Mutating a nanobody against oligoribonuclease

Target, oligoribonuclease: MSKFKSNLVWIDLEMTGLNDDNVIIEIATLITDSKLEILEEGPSIAIHRTTEEMSTMEEWSLKHHTESGLLKRVHESNISLPDAEKLTIQFLSKWVNTGEAPLCGNSVHIDRRFLRKEMPLLEQFLHYHIIDVSSVKQLARRWYPNQKEPQKKREHLALADIRESVEELRWYRDNIFQKATEKNDEDSIS

Starting nanobody, numbered sequentially along its chain: QVQLQESGGGLVQAGGSLRLSCAASGGTFDAFTFAWFRQAPGKAREFAAGINAFNGRTDYEDSVKGRFTISRDNAKNTMYLQMNSLKPEDTAVYYCAARYVGGGPFSHDPEYYSYWGKGTQVTVSS

Predicted starting complex, target first:
Amino acid sequence: MSKFKSNLVWIDLEMTGLNDDNVIIEIATLITDSKLEILEEGPSIAIHRTTEEMSTMEEWSLKHHTESGLLKRVHESNISLPDAEKLTIQFLSKWVNTGEAPLCGNSVHIDRRFLRKEMPLLEQFLHYHIIDVSSVKQLARRWYPNQKEPQKKREHLALADIRESVEELRWYRDNIFQKATEKNDEDSIS
Amino acid sequence: QVQLQESGGGLVQAGGSLRLSCAASGGTFDAFTFAWFRQAPGKAREFAAGINAFNGRTDYEDSVKGRFTISRDNAKNTMYLQMNSLKPEDTAVYYCAARYVGGGPFSHDPEYYSYWGKGTQVTVSS
Repeated sequence: MSKFKSNLVWIDLEMTGLNDDNVIIEIATLITDSKLEILEEGPSIAIHRTTEEMSTMEEWSLKHHTESGLLKRVHESNISLPDAEKLTIQFLSKWVNTGEAPLCGNSVHIDRRFLRKEMPLLEQFLHYHIIDVSSVKQLARRWYPNQKEPQKKREHLALADIRESVEELRWYRDNIFQKATEKNDEDSIS
Repeated sequence: QVQLQESGGGLVQAGGSLRLSCAASGGTFDAFTFAWFRQAPGKAREFAAGINAFNGRTDYEDSVKGRFTISRDNAKNTMYLQMNSLKPEDTAVYYCAARYVGGGPFSHDPEYYSYWGKGTQVTVSS
């Protein structure tokens, strides 16, 4: 296994909505290195929820999660919230040590709020820093308003959304950021 | 990177038994759903049996139910398929497959599995 301090943890959550009484219904993870190469795609877990917990489902979420098949997977799931947290930490521990890796994704401050409430061990497992692709997007829109944004392919499950987030950040690195034209690639020693 | 290695295939007379093994490395064994798929010559790969290594739940294709038993040994990172009362129709290459547990029912679709072994030949003579 190749644990490395510069590895990046990518997480996407699906929820019944974005309000305080909403709950997590899916968690997906993957690991990249610092150059955004995917090292491993992790579990994509639909989380069992009671009817009462699901009652907070907002109209937009109901439509999209029905269309994606996520609601069926949640209904049929035999993995509890604490077990989903444990399985996720087990996967991440293959690639990063506790407290080392930032949380990466789009609008991850929202994901982090839900993790703090419902998966506090996972939230504490991550470094407090984030790499939020949505922040990069907001800057690109303001500083390069005439540049086309990367085209998203399809909205599917949380794992597919994470892949798209990685691809989006690669696009910004390749098209917006100045290229690092420096010497040797030190990542080859890891 | 998760790697799967099958063993235990071979030639057996109809009515006989074989035990296939699938050794897994490069991951936490109890975080996976494992499956055996089989492919007869000229046919599509089909699901035979599956086991959720996290909770021990199993699933079987109807044609093997009662004859095949899937099991796990988490301490040895190995999944097994005990095949009894073998028939010539069971002749195929048997593949071990794995995916991270996702909570839902067992998928019989090969596209849902992320990791695959190279396969082991099982031949049942009449």

All structures and binding outcomes here were predicted by computer, not measured.

Design 1. The binder received G to K at position 27, in CDR1, and G to A at position 102, in CDR3. G27 had grazed target K94, while G102 had made a backbone-to-backbone hydrogen bond with target A46. Carrying both mutations, the binder was about unchanged in predicted binding, and the starting design remained the incumbent. K27 found no steady partner and A102 kept its bond, so a methyl group apparently fitted there. New backbone hydrogen bonds from binder Q1 to target E40 and binder G103 to target S77 brought no clear advantage.

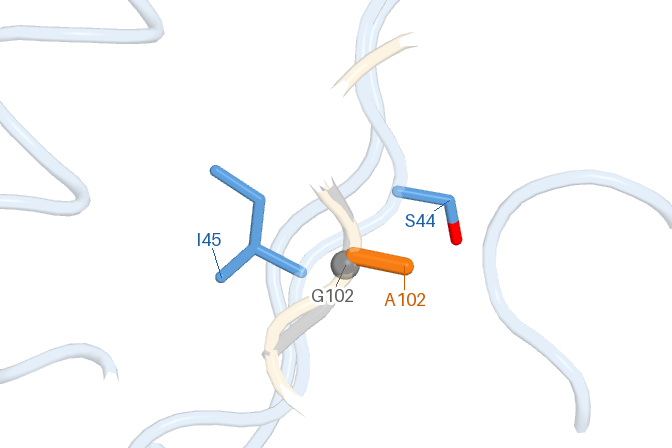
G to A at position 102 near target S44 and I45, with the old side chain gray, the new one orange and target residues blue. These views use one predicted model apiece and draw its polar contacts as dashes; the text goes by what most predictions agree on, which may be fewer bonds.

Design 2. The mutations were A to V at position 31, in CDR1, and Y to N at position 115, in CDR3. A31 had brushed target L87, and Y115 had hydrogen-bonded to target E40. The variant was predicted to be strongly affinity-lowering and was dropped. No reliable pose emerged. Asparagine may have been too short to reach E40, or valine too bulky for its site.

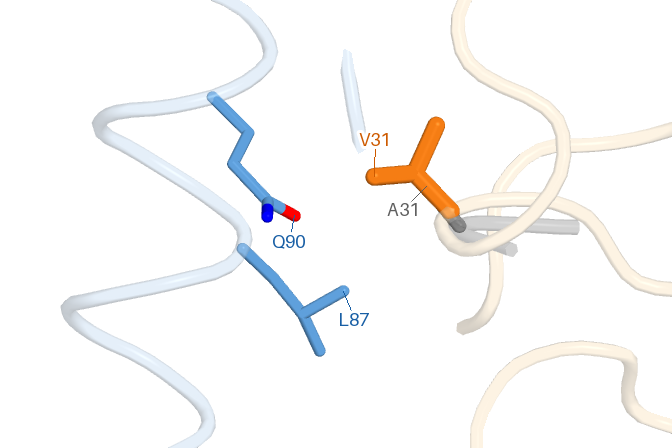
A to V at position 31, with target L87 and Q90.

Design 3. The same sites, beside target L87 and E40 respectively, took A to E at position 31 and Y to F at position 115. Predicted affinity went sharply down, and the incumbent stayed. The binder could not be placed with confidence. Phenylalanine lacked the hydroxyl for bonding to E40, and glutamate put a charge near a leucine, so either could have been responsible.

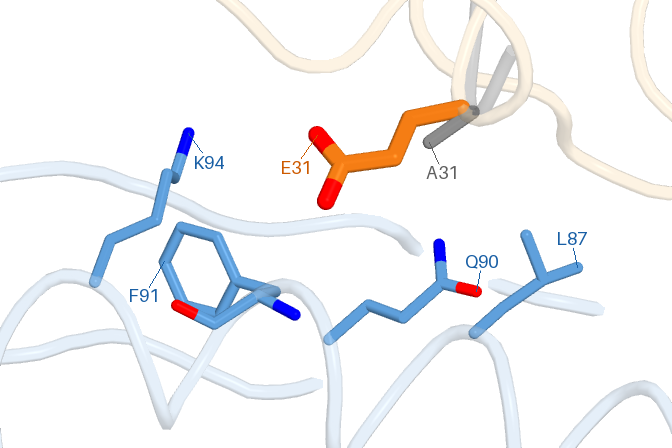
A to E at position 31, with target L87, Q90, F91 and K94.

Design 4. CDR3 received Y to S at position 100 and G to A at position 103. Y100 had hydrogen-bonded to target E40 and K94 and lain against E40, G42, P43 and F91. G103 had shared a backbone hydrogen bond with target N78. I'd call this pair a heavy loser for predicted binding, and it was discarded. The complex had no dependable structure. Serine could hardly replace so large a ring, though the alanine may also have strained the loop.

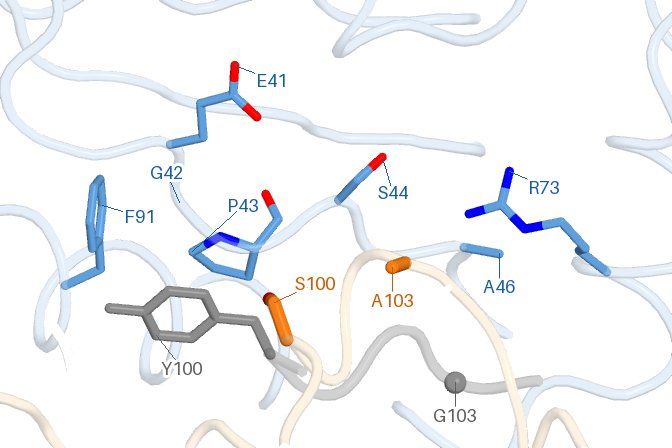
Y to S at position 100 and G to A at position 103, overlaid on the incumbent's pose near target E41–S44, A46, R73 and F91.

Design 5. The single mutation was G to V at position 102, whose backbone had paired with target A46. In the prediction it seemed to hurt binding badly, and it was not kept. No convincing pose was found. Since alanine had been tolerated, branched valine probably exceeded the space available where the two backbones met.

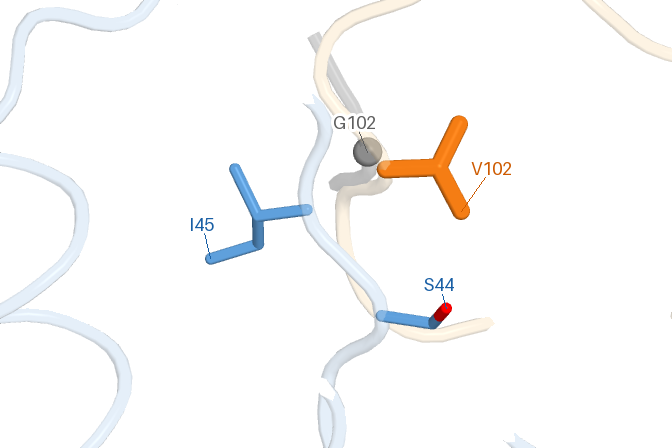
G to V at position 102, with target S44 and I45.

Design 6. Next came G to R at position 102, again at the backbone link to target A46. Carrying it, the binder was severely impaired in predicted binding relative to the incumbent, which stood. Its placement was uncertain. A long, charged side chain was presumably hard to accommodate so close to the target's strand.

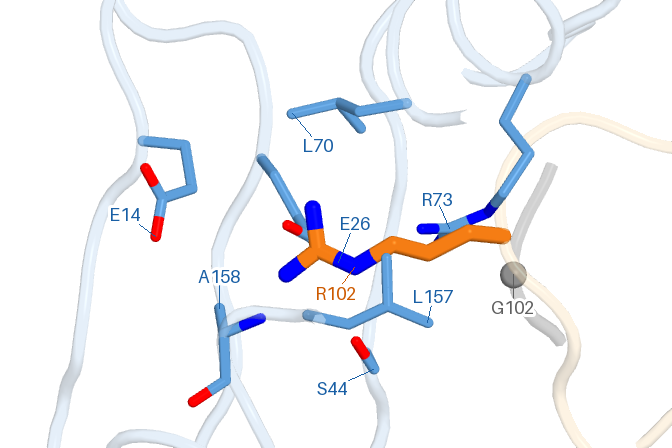
G to R at position 102, overlaid on the incumbent's pose, with target residues including E14, E26, S44 and R73.

Design 7. CDR3 took V to L at position 101, where valine had nestled against target I79 and L87. The variant was computed to be strongly affinity-lowering and was set aside. It yielded no trustworthy pose. Both residues are hydrophobic, so shape was the likely issue: leucine is longer and branches farther from the backbone.

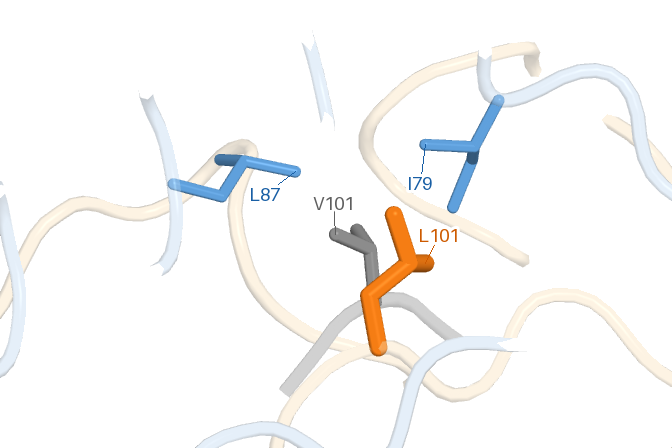
V to L at position 101, with target I79 and L87.

Design 8. The glycine bonded to target A46 was replaced again, with G to Y at position 102. Predicted affinity fell steeply, leaving the incumbent in place. No binding arrangement was credible. As with valine and arginine, the side chain was probably too large.

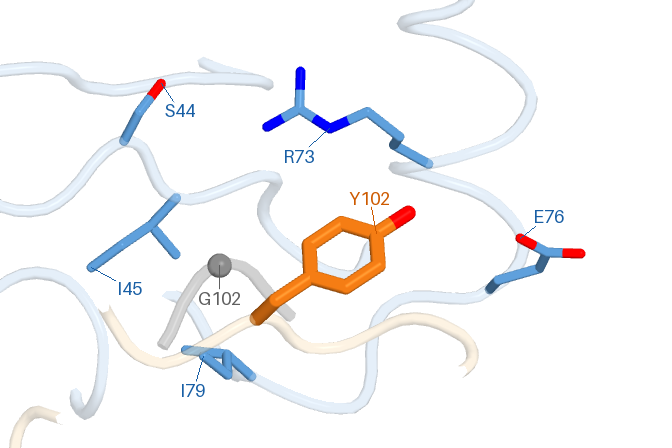
G to Y at position 102, overlaid on the incumbent's pose, with target S44, I45, R73, E76 and I79.

Design 9. The mutation was Y to F at position 100, the residue that had bonded to target E40 and K94 and rested on P43 and F91. I'd call it a major loser for modelled binding, and it was rejected. There was no reliable pose. Only the hydroxyl had been removed, suggesting that its hydrogen bonding was essential and the ring alone was insufficient.

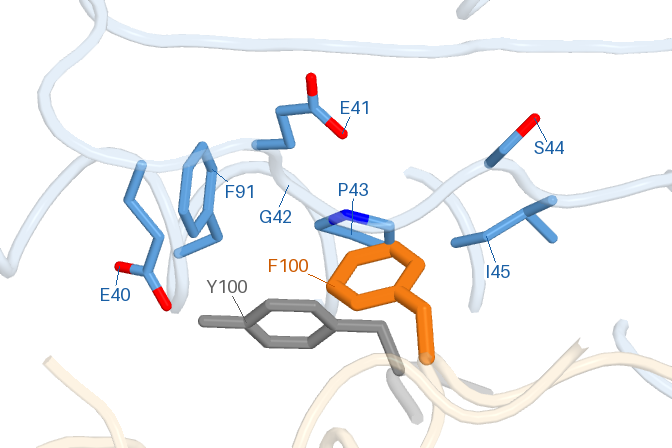
Y to F at position 100, overlaid on the incumbent's pose, with target E40–I45 and F91.

Design 10. CDR2 received R to P at position 57, where arginine had made only glancing contact with target N78. This seemed to hurt predicted binding greatly, so the incumbent remained. The binder found no well-defined position. That faint contact hardly explained the loss, but proline, which restricts the backbone and lacks an amide hydrogen, may have distorted the loop.

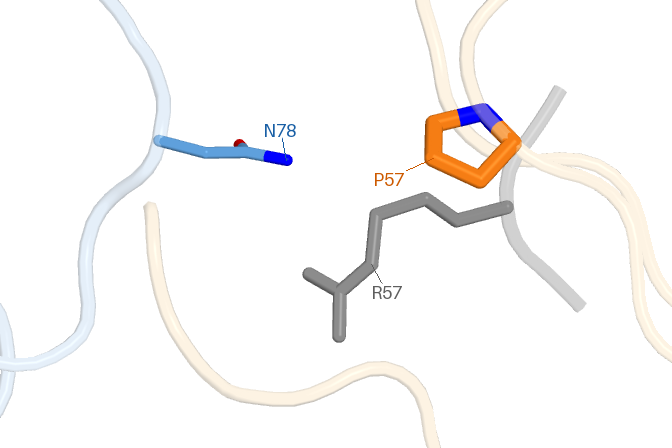
R to P at position 57, with target N78.

Design 11. CDR3 took F to I at position 106, where phenylalanine had no steady contact with the target. Carrying this mutation, the binder was improved in predicted binding and became the incumbent. I106 had no lasting target contact either, so the contacts did not explain the gain. An indirect effect on the loop's shape was possible.

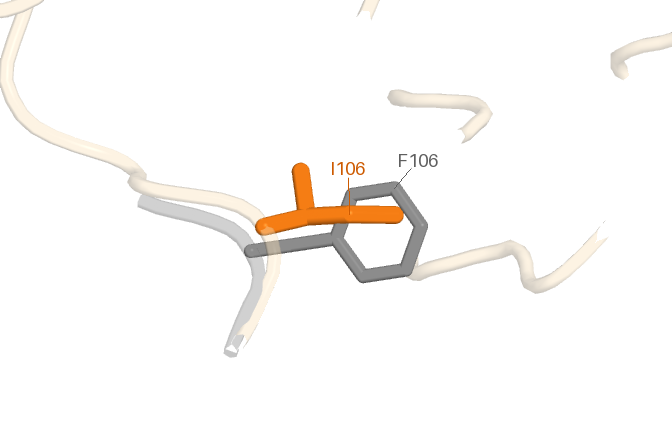
F to I at position 106, with no target residue close enough to be drawn.

Design 12. The mutations were F to Y at position 54, in CDR2, and P to R at position 105, in CDR3. F54 had leaned on target D83 and L87, and P105 had just skimmed target E76. The variant was predicted to be strongly affinity-lowering, and design 11 stood. No dependable pose resulted. The added hydroxyl may have fitted poorly against the target's helix, or losing proline may have loosened CDR3.

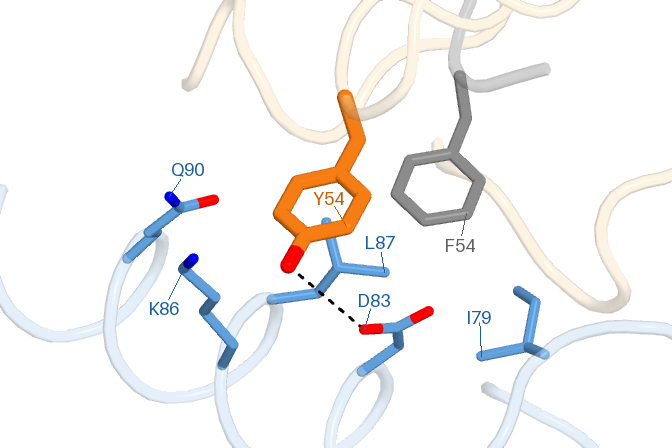
F to Y at position 54, with target I79, D83, K86, L87 and Q90.

Design 13. The binder received G to P at position 103 and Y to R at position 115. The old residues had hydrogen-bonded to the backbone of target N78 and to target E40, respectively. Computed affinity dropped sharply, and neither mutation was kept. The pose was unresolved. Proline may have disrupted the backbone pairing, while arginine, despite a charge complementary to E40, may have lacked tyrosine's fit.

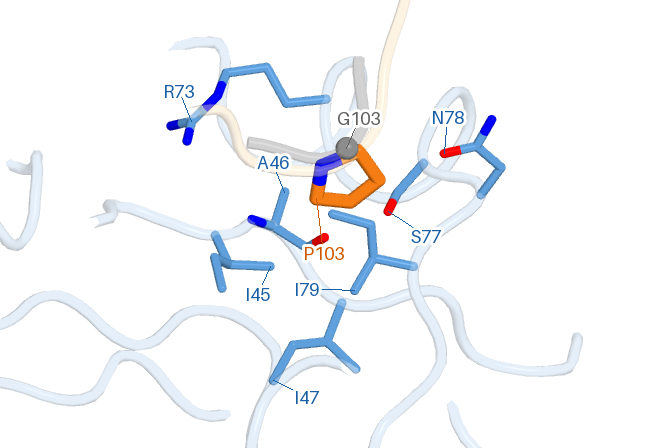
G to P at position 103, overlaid on the incumbent's pose, with target I45–I47, R73 and S77–I79.

Design 14. The mutations were T to L at position 28, in CDR1, and S to K at position 114, in CDR3. Neither old residue had touched the target consistently. I'd call the pair a winner for predicted binding, and it joined I106 in the new incumbent. L28 settled against target Q90, F91 and K94, and K114 formed a salt bridge with target E41. Binder N55 also regained a hydrogen bond to target N78, seen in the starting design. Hydrophobic burial and charge pairing could both have helped, but their shares could not be separated.

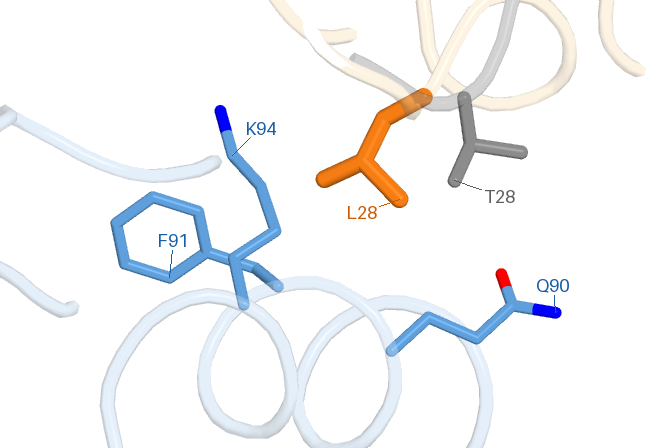
T to L at position 28, with target Q90, F91 and K94.

Design 15. CDR2 took N to D at position 55, where asparagine had hydrogen-bonded to target N78. The mutation seemed to help predicted binding and was carried into the new incumbent. D55 kept the same partner, so no new contact accounted for the gain. A carboxylate may simply have been the better hydrogen-bond acceptor.

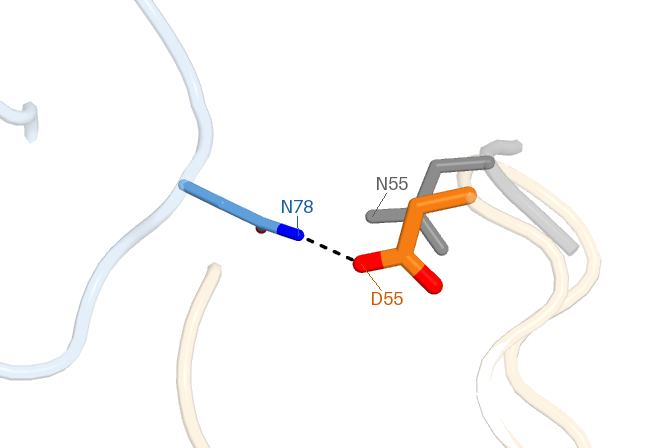
N to D at position 55, with target N78.

Design 16. G to V at position 102 was tried on this incumbent, whose glycine still paired with target A46. Carrying it, the binder was greatly impaired in predicted binding, and design 15 stood. This time a pose emerged, with V102 bonding to the backbones of target S44 and A46 and touching I45. However, binder Y100, G103 and Y115 lost their hydrogen bonds to target K94, N78 and E40, respectively. Making room for valine apparently shifted the loop, costing more than the local contacts gained.

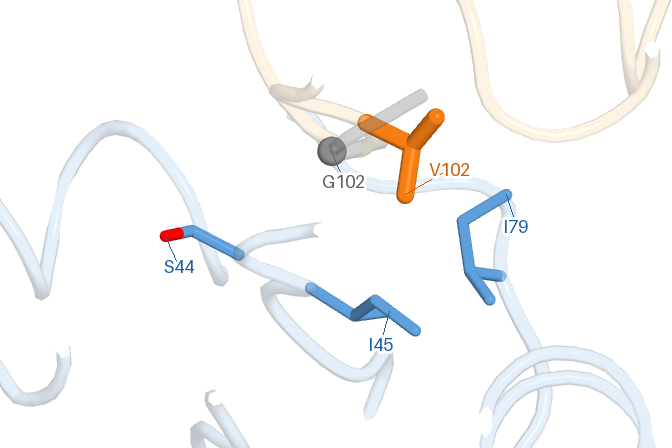
G to V at position 102, with target S44, I45 and I79.

Design 17. CDR3 received Y to E at position 100 and G to W at position 103. Y100 had bonded to target E40 and K94 and covered the surface around P43 and F91, while G103 had paired with target N78. The variant was predicted to be strongly affinity-lowering and was discarded. No credible pose remained. Glutamate removed the ring and could have repelled E40, and tryptophan may have crowded the backbone pairing.

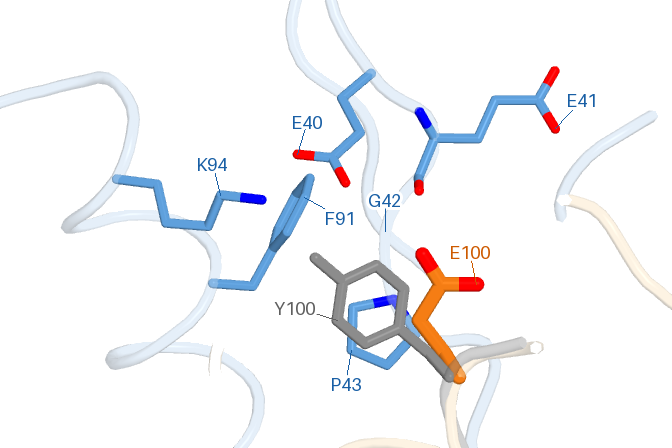
Y to E at position 100, overlaid on the incumbent's pose, with target E40–P43, F91 and K94.

The best overall was design 15, carrying L28, D55, I106 and K114. Its predicted binding was far better than the starting design's, although its modelled interface was only moderately certain.

Final sequence: QVQLQESGGGLVQAGGSLRLSCAASGGLFDAFTFAWFRQAPGKAREFAAGINAFDGRTDYEDSVKGRFTISRDNAKNTMYLQMNSLKPEDTAVYYCAARYVGGGPISHDPEYYKYWGKGTQVTVSS

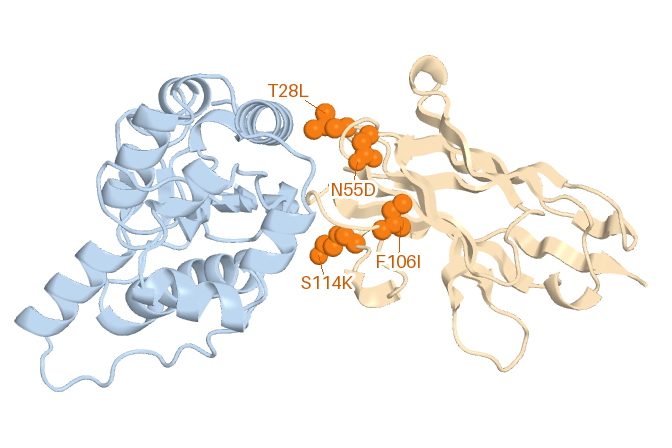
The whole final complex, with the target pale blue, the binder pale orange and side chains that differ from the start as orange spheres.

Against this target, the predictions favored preserving the binder's CDR3 core. Position 100 needed tyrosine, with a ring for target P43 and F91 and a hydroxyl for E40 and K94. Position 101 suited compact valine against target I79 and L87. Position 102 needed glycine, or at most alanine, to pair with the backbone of target A46. Binder G103, Y115 and F54 also carried contacts and looked prudent to keep, though none was mutated alone.

Around that core, the predictions favored aspartate at 55 facing target N78, isoleucine at 106, and, as a pair, hydrophobic leucine at 28 by target F91 with positive lysine at 114 by target E41. They disfavored bulk at 102, leucine at 101, proline at 57 and loss of the hydroxyl at 100.